The target is a C40 family peptidase from Streptomyces.

Target sequence: TELGKKKTEVQSKLGAAQKLLNTLTAEEKAQLAEEEERATRASEREVLKATSTDTGSSAPVGSGSGRAGAAFAAAQSKIGTPYVYGATGPSSFDCSGLTSWAYSQAGVGIPRTSEAQTGAGTRISSMGDLQVGDLVFFFNDLHHVGLYAGNGQVLHAPRTGTVVRYESMSTIGGPFMFGVRV

Starting minibinder sequence: QSERFRELLRQLETLAEILKKEHPDDPYARYMYREYKKDTKEALRKPSKKNIRKLYYLLSQMIRFLRPYYQ

The predicted pose of the binder on its target:
């Protein structure tokens, strides 16, 4: 079929690109790992800026960046908490349970399900416009959501058998669809 | 500029065109396409180890993004 021919063509092109990566020396692969580490540290610095306040108190919960920062800080405090389907915290979460719980800690109610959360604010279609704490949605059916963590990273509760953690948006296993600014 | 570097640029161009043609409305695909243009320009101007490393990193990210669509 025409769709099958395109799939095979793209698979071949991906294979060729992977073969090139497979030719890297152990030193070059270690340097790529350092680049990934640098990207992670850059994300961590963005998070620190977004979640910090000079007043000794949380950012005002009614302001856009203030509530996103407060929500992110709440989710960040739950790194290591197990994923459980249907859970809404504070001792376990599913993907949209984490985001709804995080925003509730910032004084903002958003819907329980990932699909419904797509209506929780202003749609962000460009990666360059994302800010720490924005909701980021994945897969065509919108079944997965997390909080943008800067520098192409997401903070989320991924799936059964995992914990709340940071992850590169490129490793989610499905397409990024758009972000939402609550 | 070595033959490996030219091969890297060819592979990046091939995958970047797939991002542009097949995923034109995906914000992450758009982001990677912009990074490809920026990082390629820098590496062509100054092909340092650091700039070439950025290109390999970008290639790996493109592969990770595209593979699920065509598996």

All structures and effects on binding described here are computed predictions, not measurements.

## Round 1: S60G/I63Q/Y69F

S60G/I63Q/Y69F is predicted to weaken binding, and the starting design remains the current lead. In the binder's third helix, I63 rests against target L14, A17, Q18 and L21. Q63 hydrogen-bonds to Q18 and keeps L14 but loses A17 and L21, suggesting that a polar group suits this largely nonpolar patch poorly. G60, like the serine, only grazes target L21, while F69 trades target P175 for R123 as the binder moves.

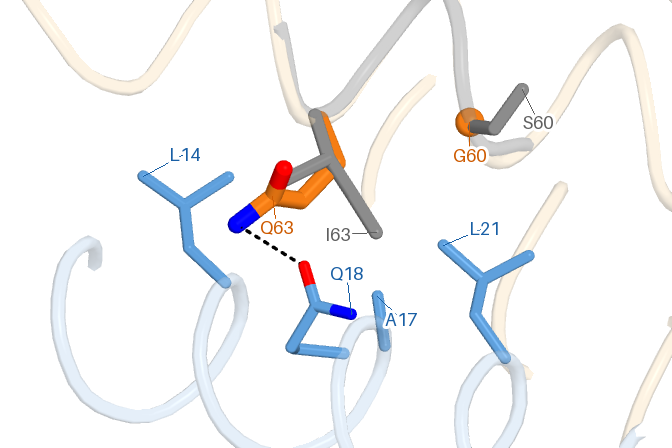
I63Q and S60G near target L14, A17, Q18 and L21, with the old binder laid onto the new pose, old side chains gray, new ones orange and target residues blue. In every panel, a dashed line is a polar contact in that particular model; the discussion ignores those that don't recur across predictions.

## Round 2: Y56N/R64K/Y69F

Y56N/R64K/Y69F scores level with the current lead and is not kept. Binder Y56 covers target L20, L24 and L32, whereas the smaller asparagine reaches only L24. K64 preserves the salt bridge to target E36. F69 loses target P175 and the binder repositions without a net penalty, making Y69F a less likely cause of the previous decline.

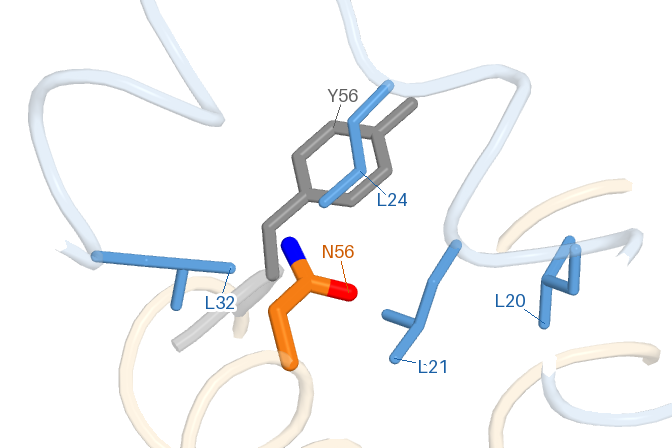
Y56N beside target L20, L21, L24 and L32.

## Round 3: I18R/Y31Q/R53W

With I18R/Y31Q/R53W, predicted affinity decreases sharply, so the mutations are dropped. In the binder's third helix, R53 forms a salt bridge with target E35; tryptophan cannot, and lies against E28 and Q31 instead. In the first helix, R18 keeps target V10 but loses K13, whose positive charge may repel it. In the second, Q31 gives up target M127. The binder also shifts, and no single cause can be separated.

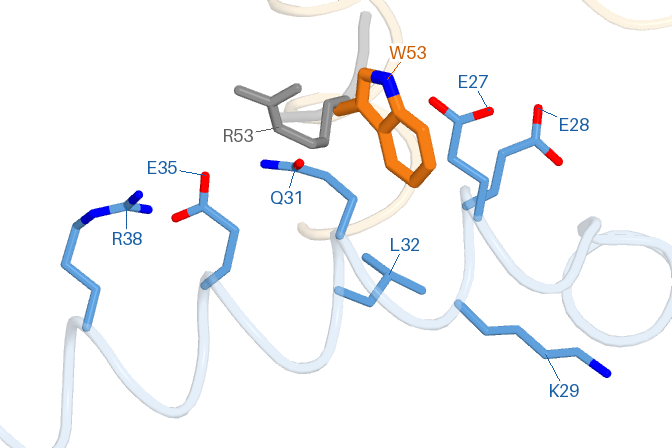
R53W among target E28, Q31, L32, E35 and R38.

## Round 4: L8F/Y28I

L8F/Y28I leaves predicted affinity essentially unchanged and is set aside. The larger ring at binder position 8 extends from target L20 to L21 and L24, while I28 retains target M127 and F176 but loses S170. Gains and losses may offset each other. The salt bridge from binder R53 to target E35 also disappears without evident cost.

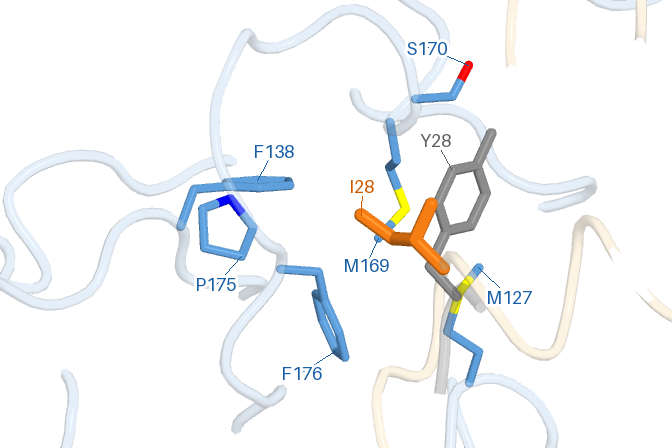
Y28I near target M127, S170 and F176.

## Round 5: T14H/I63V

The model finds T14H/I63V about as likely to bind as the current lead, which stays. Binder H14 touches target K13, as the threonine did. The shorter V63 keeps only target L14, although binder S60 now meets L21. Since valine is tolerated despite its reduced reach, polarity may explain the glutamine result better than lost contact does.

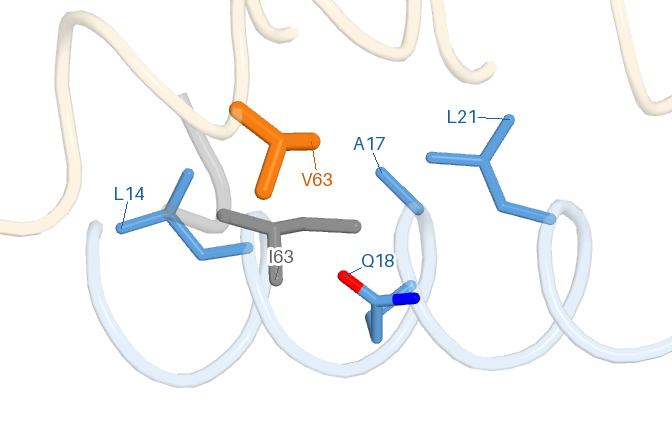
I63V facing target L14, A17, Q18 and L21.

## Round 6: R67L/Y70D

R67L/Y70D is expected to be a much weaker binder and is discarded. Near the binder's C-terminus, Y70 lies against target K7 and V10 and makes a backbone hydrogen bond to Q11. Aspartate holds none of these, plausibly because a short, charged side chain cannot replace the ring's broad surface. L67 forfeits the arginine's hydrogen bond to target Q18, and the binder is displaced.

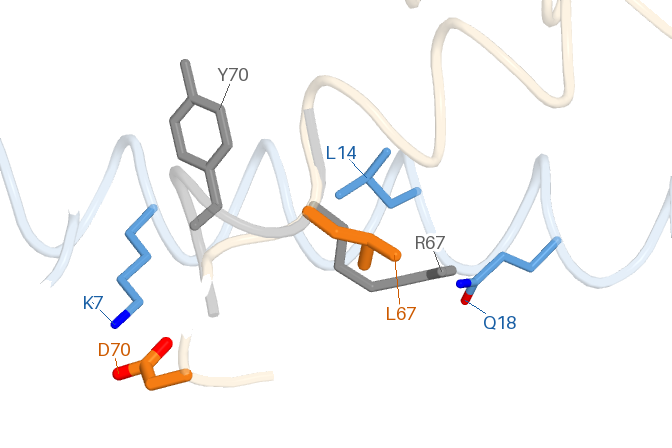
Y70D and R67L near target K7, L14 and Q18, with the old binder laid onto the new pose.

## Round 7: E22N/Y69L

Predicted binding holds steady with E22N/Y69L, and the current lead is unchanged. Binder N22 still touches target K6 but lacks the charge for the glutamate's salt bridge. L69 loses the tyrosine's contact with target P175. Neither interaction appears essential here.

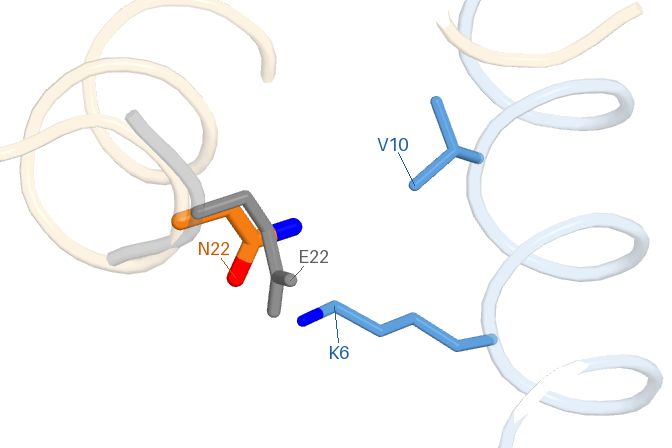
E22N beside target K6 and V10.

## Round 8: R64H/Y70E

R64H/Y70E scores below the current lead and is rejected. Histidine, shorter than arginine and mostly uncharged, loses the salt bridge from binder position 64 to target E36. E70, like D70 before it, makes no lasting contact, and the binder settles differently. Either loss could matter, though both acidic replacements of Y70 now accompany a decline.

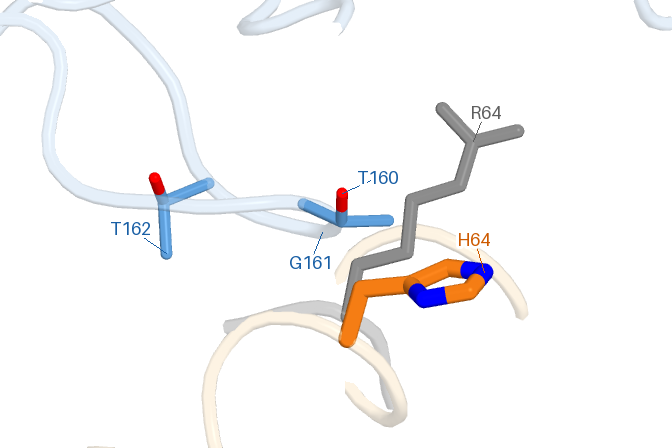
R64H with target T160, G161 and T162, the old binder laid onto the new pose.

## Round 9: D26S/Q61K/I63L

D26S/Q61K/I63L is predicted neither to strengthen nor to weaken binding, and is not retained. Binder L63 reproduces the isoleucine's contacts with target L14, A17, Q18 and L21, consistent with a preference for aliphatic side chains. K61 stays against target S170 without the glutamine's hydrogen bond. In the binder's loop, S26 gives up only a glancing approach to target P175 and F176.

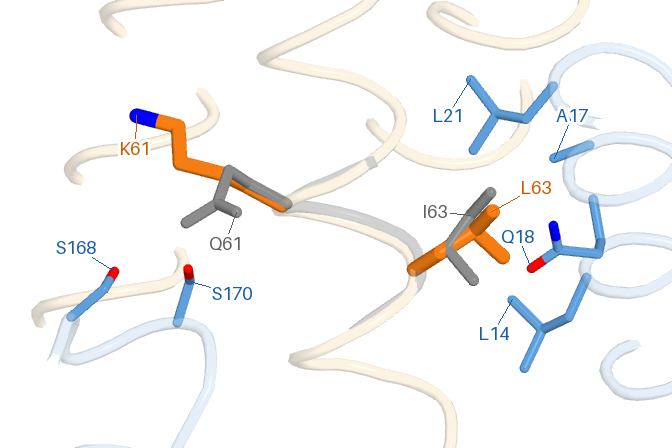
I63L and Q61K with target L14, A17, Q18, L21, S168 and S170.

## Round 10: Y31E/R67E

Y31E/R67E scores on a par with the current lead and is left behind. Binder E31 loses target M127, and E67 loses the hydrogen bond to target Q18. Because even charge reversal at position 67 is tolerated, Y70D becomes the likelier source of the decline in round 6.

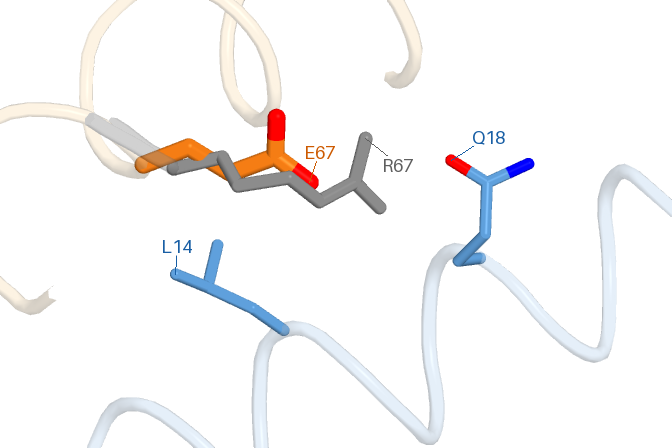
R67E near target L14 and Q18.

## Round 11: I18V/S60L

I18V/S60L is predicted to strengthen binding and becomes the current lead. Binder S60 only skims target L21, whereas leucine sits firmly against it, plausibly burying more nonpolar surface between the binder's third helix and the target. The smaller V18 keeps target V10 but releases K13, and binder Q61 gains closer contact with target S170. The added leucine contact is an attractive explanation, but neither mutation is tested alone.

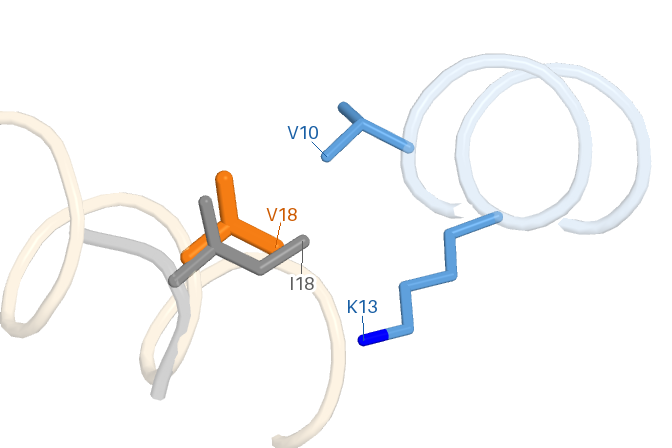
I18V beside target V10 and K13.

## Round 12: R53E/F65I/Y69E

Adding R53E/F65I/Y69E makes the design far less likely to bind, by the model, and the mutations are dropped. Binder E53 keeps target Q31 but loses the salt bridge to E35, which it may now repel. I65 loses a backbone hydrogen bond with target S170, and E69 leaves target G174 and P175. The binder moves, perhaps because its third helix loses support at several points at once.

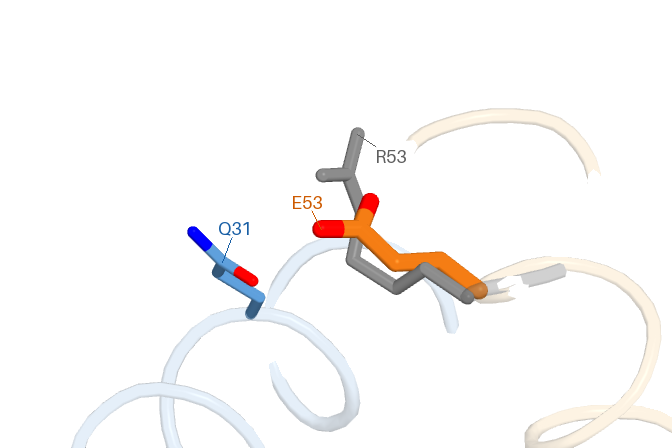
R53E near target Q31, with the old binder laid onto the new pose.

## Round 13: E22N/R64S

Predicted affinity decreases with E22N/R64S, so the current lead stands. Binder N22 loses the salt bridge to target K6, and S64 the one to target E36. E22N was tolerated in round 7, albeit in the starting design, which points toward position 64. A long, positive side chain there would account for lysine being accepted while histidine and serine accompany declines.

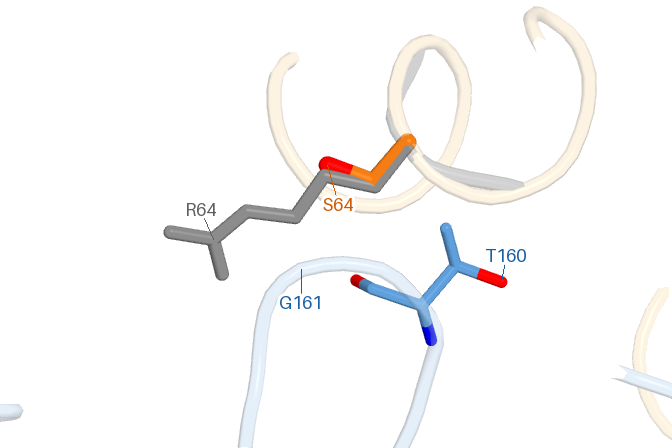
R64S with target T160 and G161, the old binder laid onto the new pose.

## Round 14: L60K/R67H

L60K/R67H is expected to bind about as well as the current lead and is not adopted. Binder K60 maintains contact with target L21, presumably through its hydrocarbon stem, and adds a salt bridge to E36, so reach may matter more here than strict hydrophobicity. H67 loses the hydrogen bond to target Q18, and the binder's second helix sheds contacts as its placement changes.

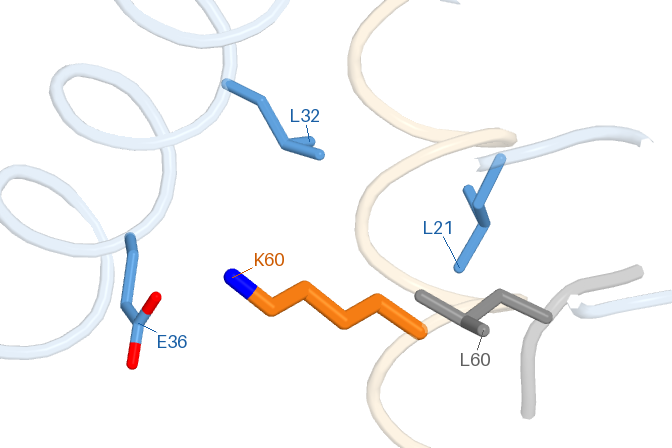
L60K among target L21, L32 and E36.

## Round 15: D26G/Q71Y

D26G/Q71Y brings no clear change in predicted affinity and is set aside. At the binder's terminus, Y71 exchanges a backbone hydrogen bond to target K7 for one to the backbone of Q11, and rests against Q11 and L14. G26 loses the aspartate's hydrogen bond to the backbone of target F176, and neighboring binder P27 and Y28 lose contacts too, possibly cancelling any gain.

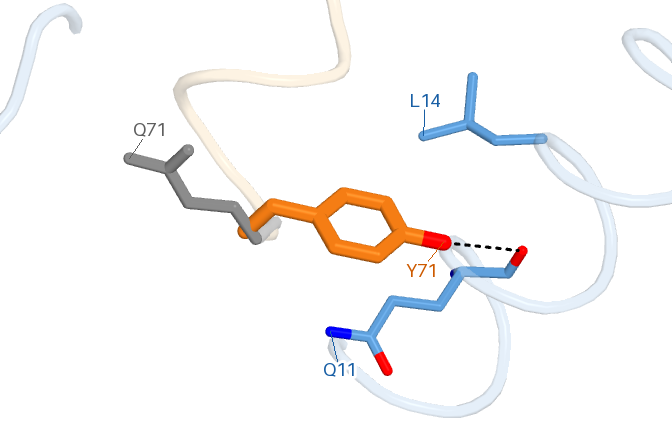
Q71Y near target Q11 and L14, with the old binder laid onto the new pose.

## Round 16: Y28E/K50R

Y28E/K50R scores about the same as the current lead, which is retained. Binder Y28 contacts target M127, M169, S170 and F176; in a rearranged complex, E28 instead meets target Y83 and Y85, hydrogen-bonding to Y83. Binder R50, replacing a lysine with no lasting contact, approaches the like-charged target R38. The contacts do not explain why so much change has so little effect.

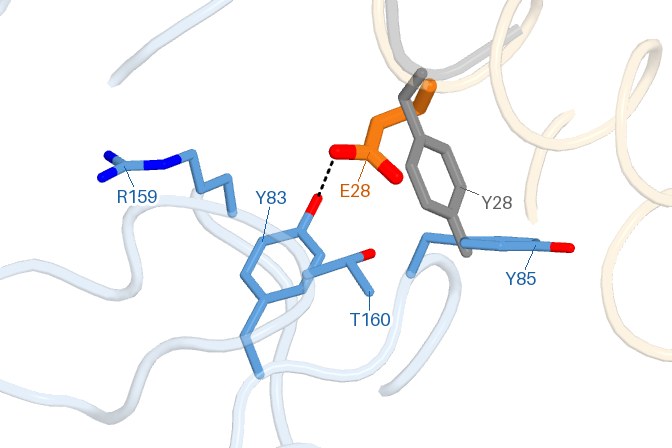
Y28E near target Y83, Y85, R159 and T160, with the old binder laid onto the new pose.

## Round 17: T14S/Y56R/Q71L

T14S/Y56R/Q71L is predicted to strengthen binding greatly and becomes the current lead. Binder R56 gives up the tyrosine's contact with target L20 but keeps L24 and forms a salt bridge with target E28. Arginine seems well suited to this boundary between nonpolar and acidic surface, offering a hydrocarbon stem and a charged tip. L71 replaces the backbone hydrogen bond to target K7 with contact against Q11, while S14 largely withdraws from target K13. The new salt bridge is a plausible contributor, but the gain belongs to the mutations together.

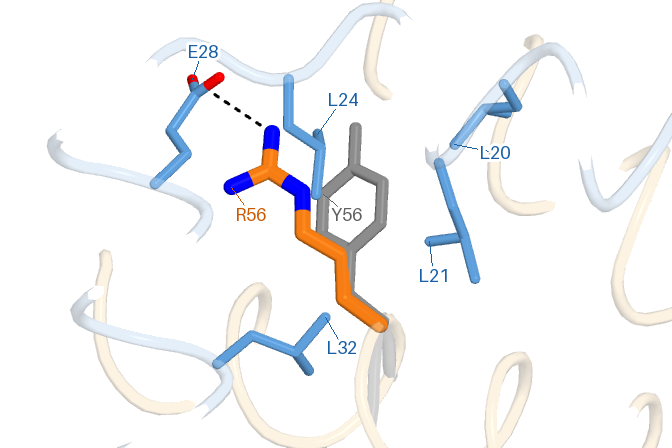
Y56R among target L20, L21, L24, E28 and L32.

## The final design and the target's preferences

The best design overall carries T14S/I18V/Y56R/S60L/Q71L. It is expected to be a much stronger binder than the starting design, and its interface is modelled with confidence.

Final sequence: QSERFRELLRQLESLAEVLKKEHPDDPYARYMYREYKKDTKEALRKPSKKNIRKLRYLLLQMIRFLRPYYL

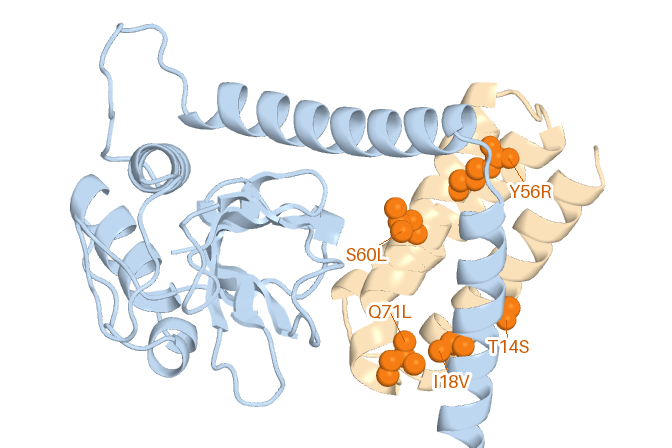
The final complex, with the target pale blue, the binder pale orange and side chains that differ from the start as orange spheres.

The predictions favor a binder that covers the target's helical strip of V10, L14, A17, L20 and L21 with nonpolar side chains. Binder L8, L15, V18, L59, I63 and L66 provide this cover, with isoleucine, leucine or valine accepted at position 63. Position 60 appears to suit a side chain long enough to reach target L21, and Y70 seems to anchor the binder's end against target K7, V10 and L14.

Beside this strip, the predictions favor positive charges facing the target's acidic residues: binder R56 and R4 toward E28, arginine or lysine at 64 toward E36, and R53 toward E35, although that last salt bridge can lapse without penalty. Binder positions 22, 28, 31 and 67 are more permissive.

The changes to avoid are acidic residues at binder position 70, short or uncharged ones at 64, glutamine at 63, and tryptophan or glutamate at 53. Each accompanies weaker predicted binding, though always alongside other mutations, so its individual role remains an inference.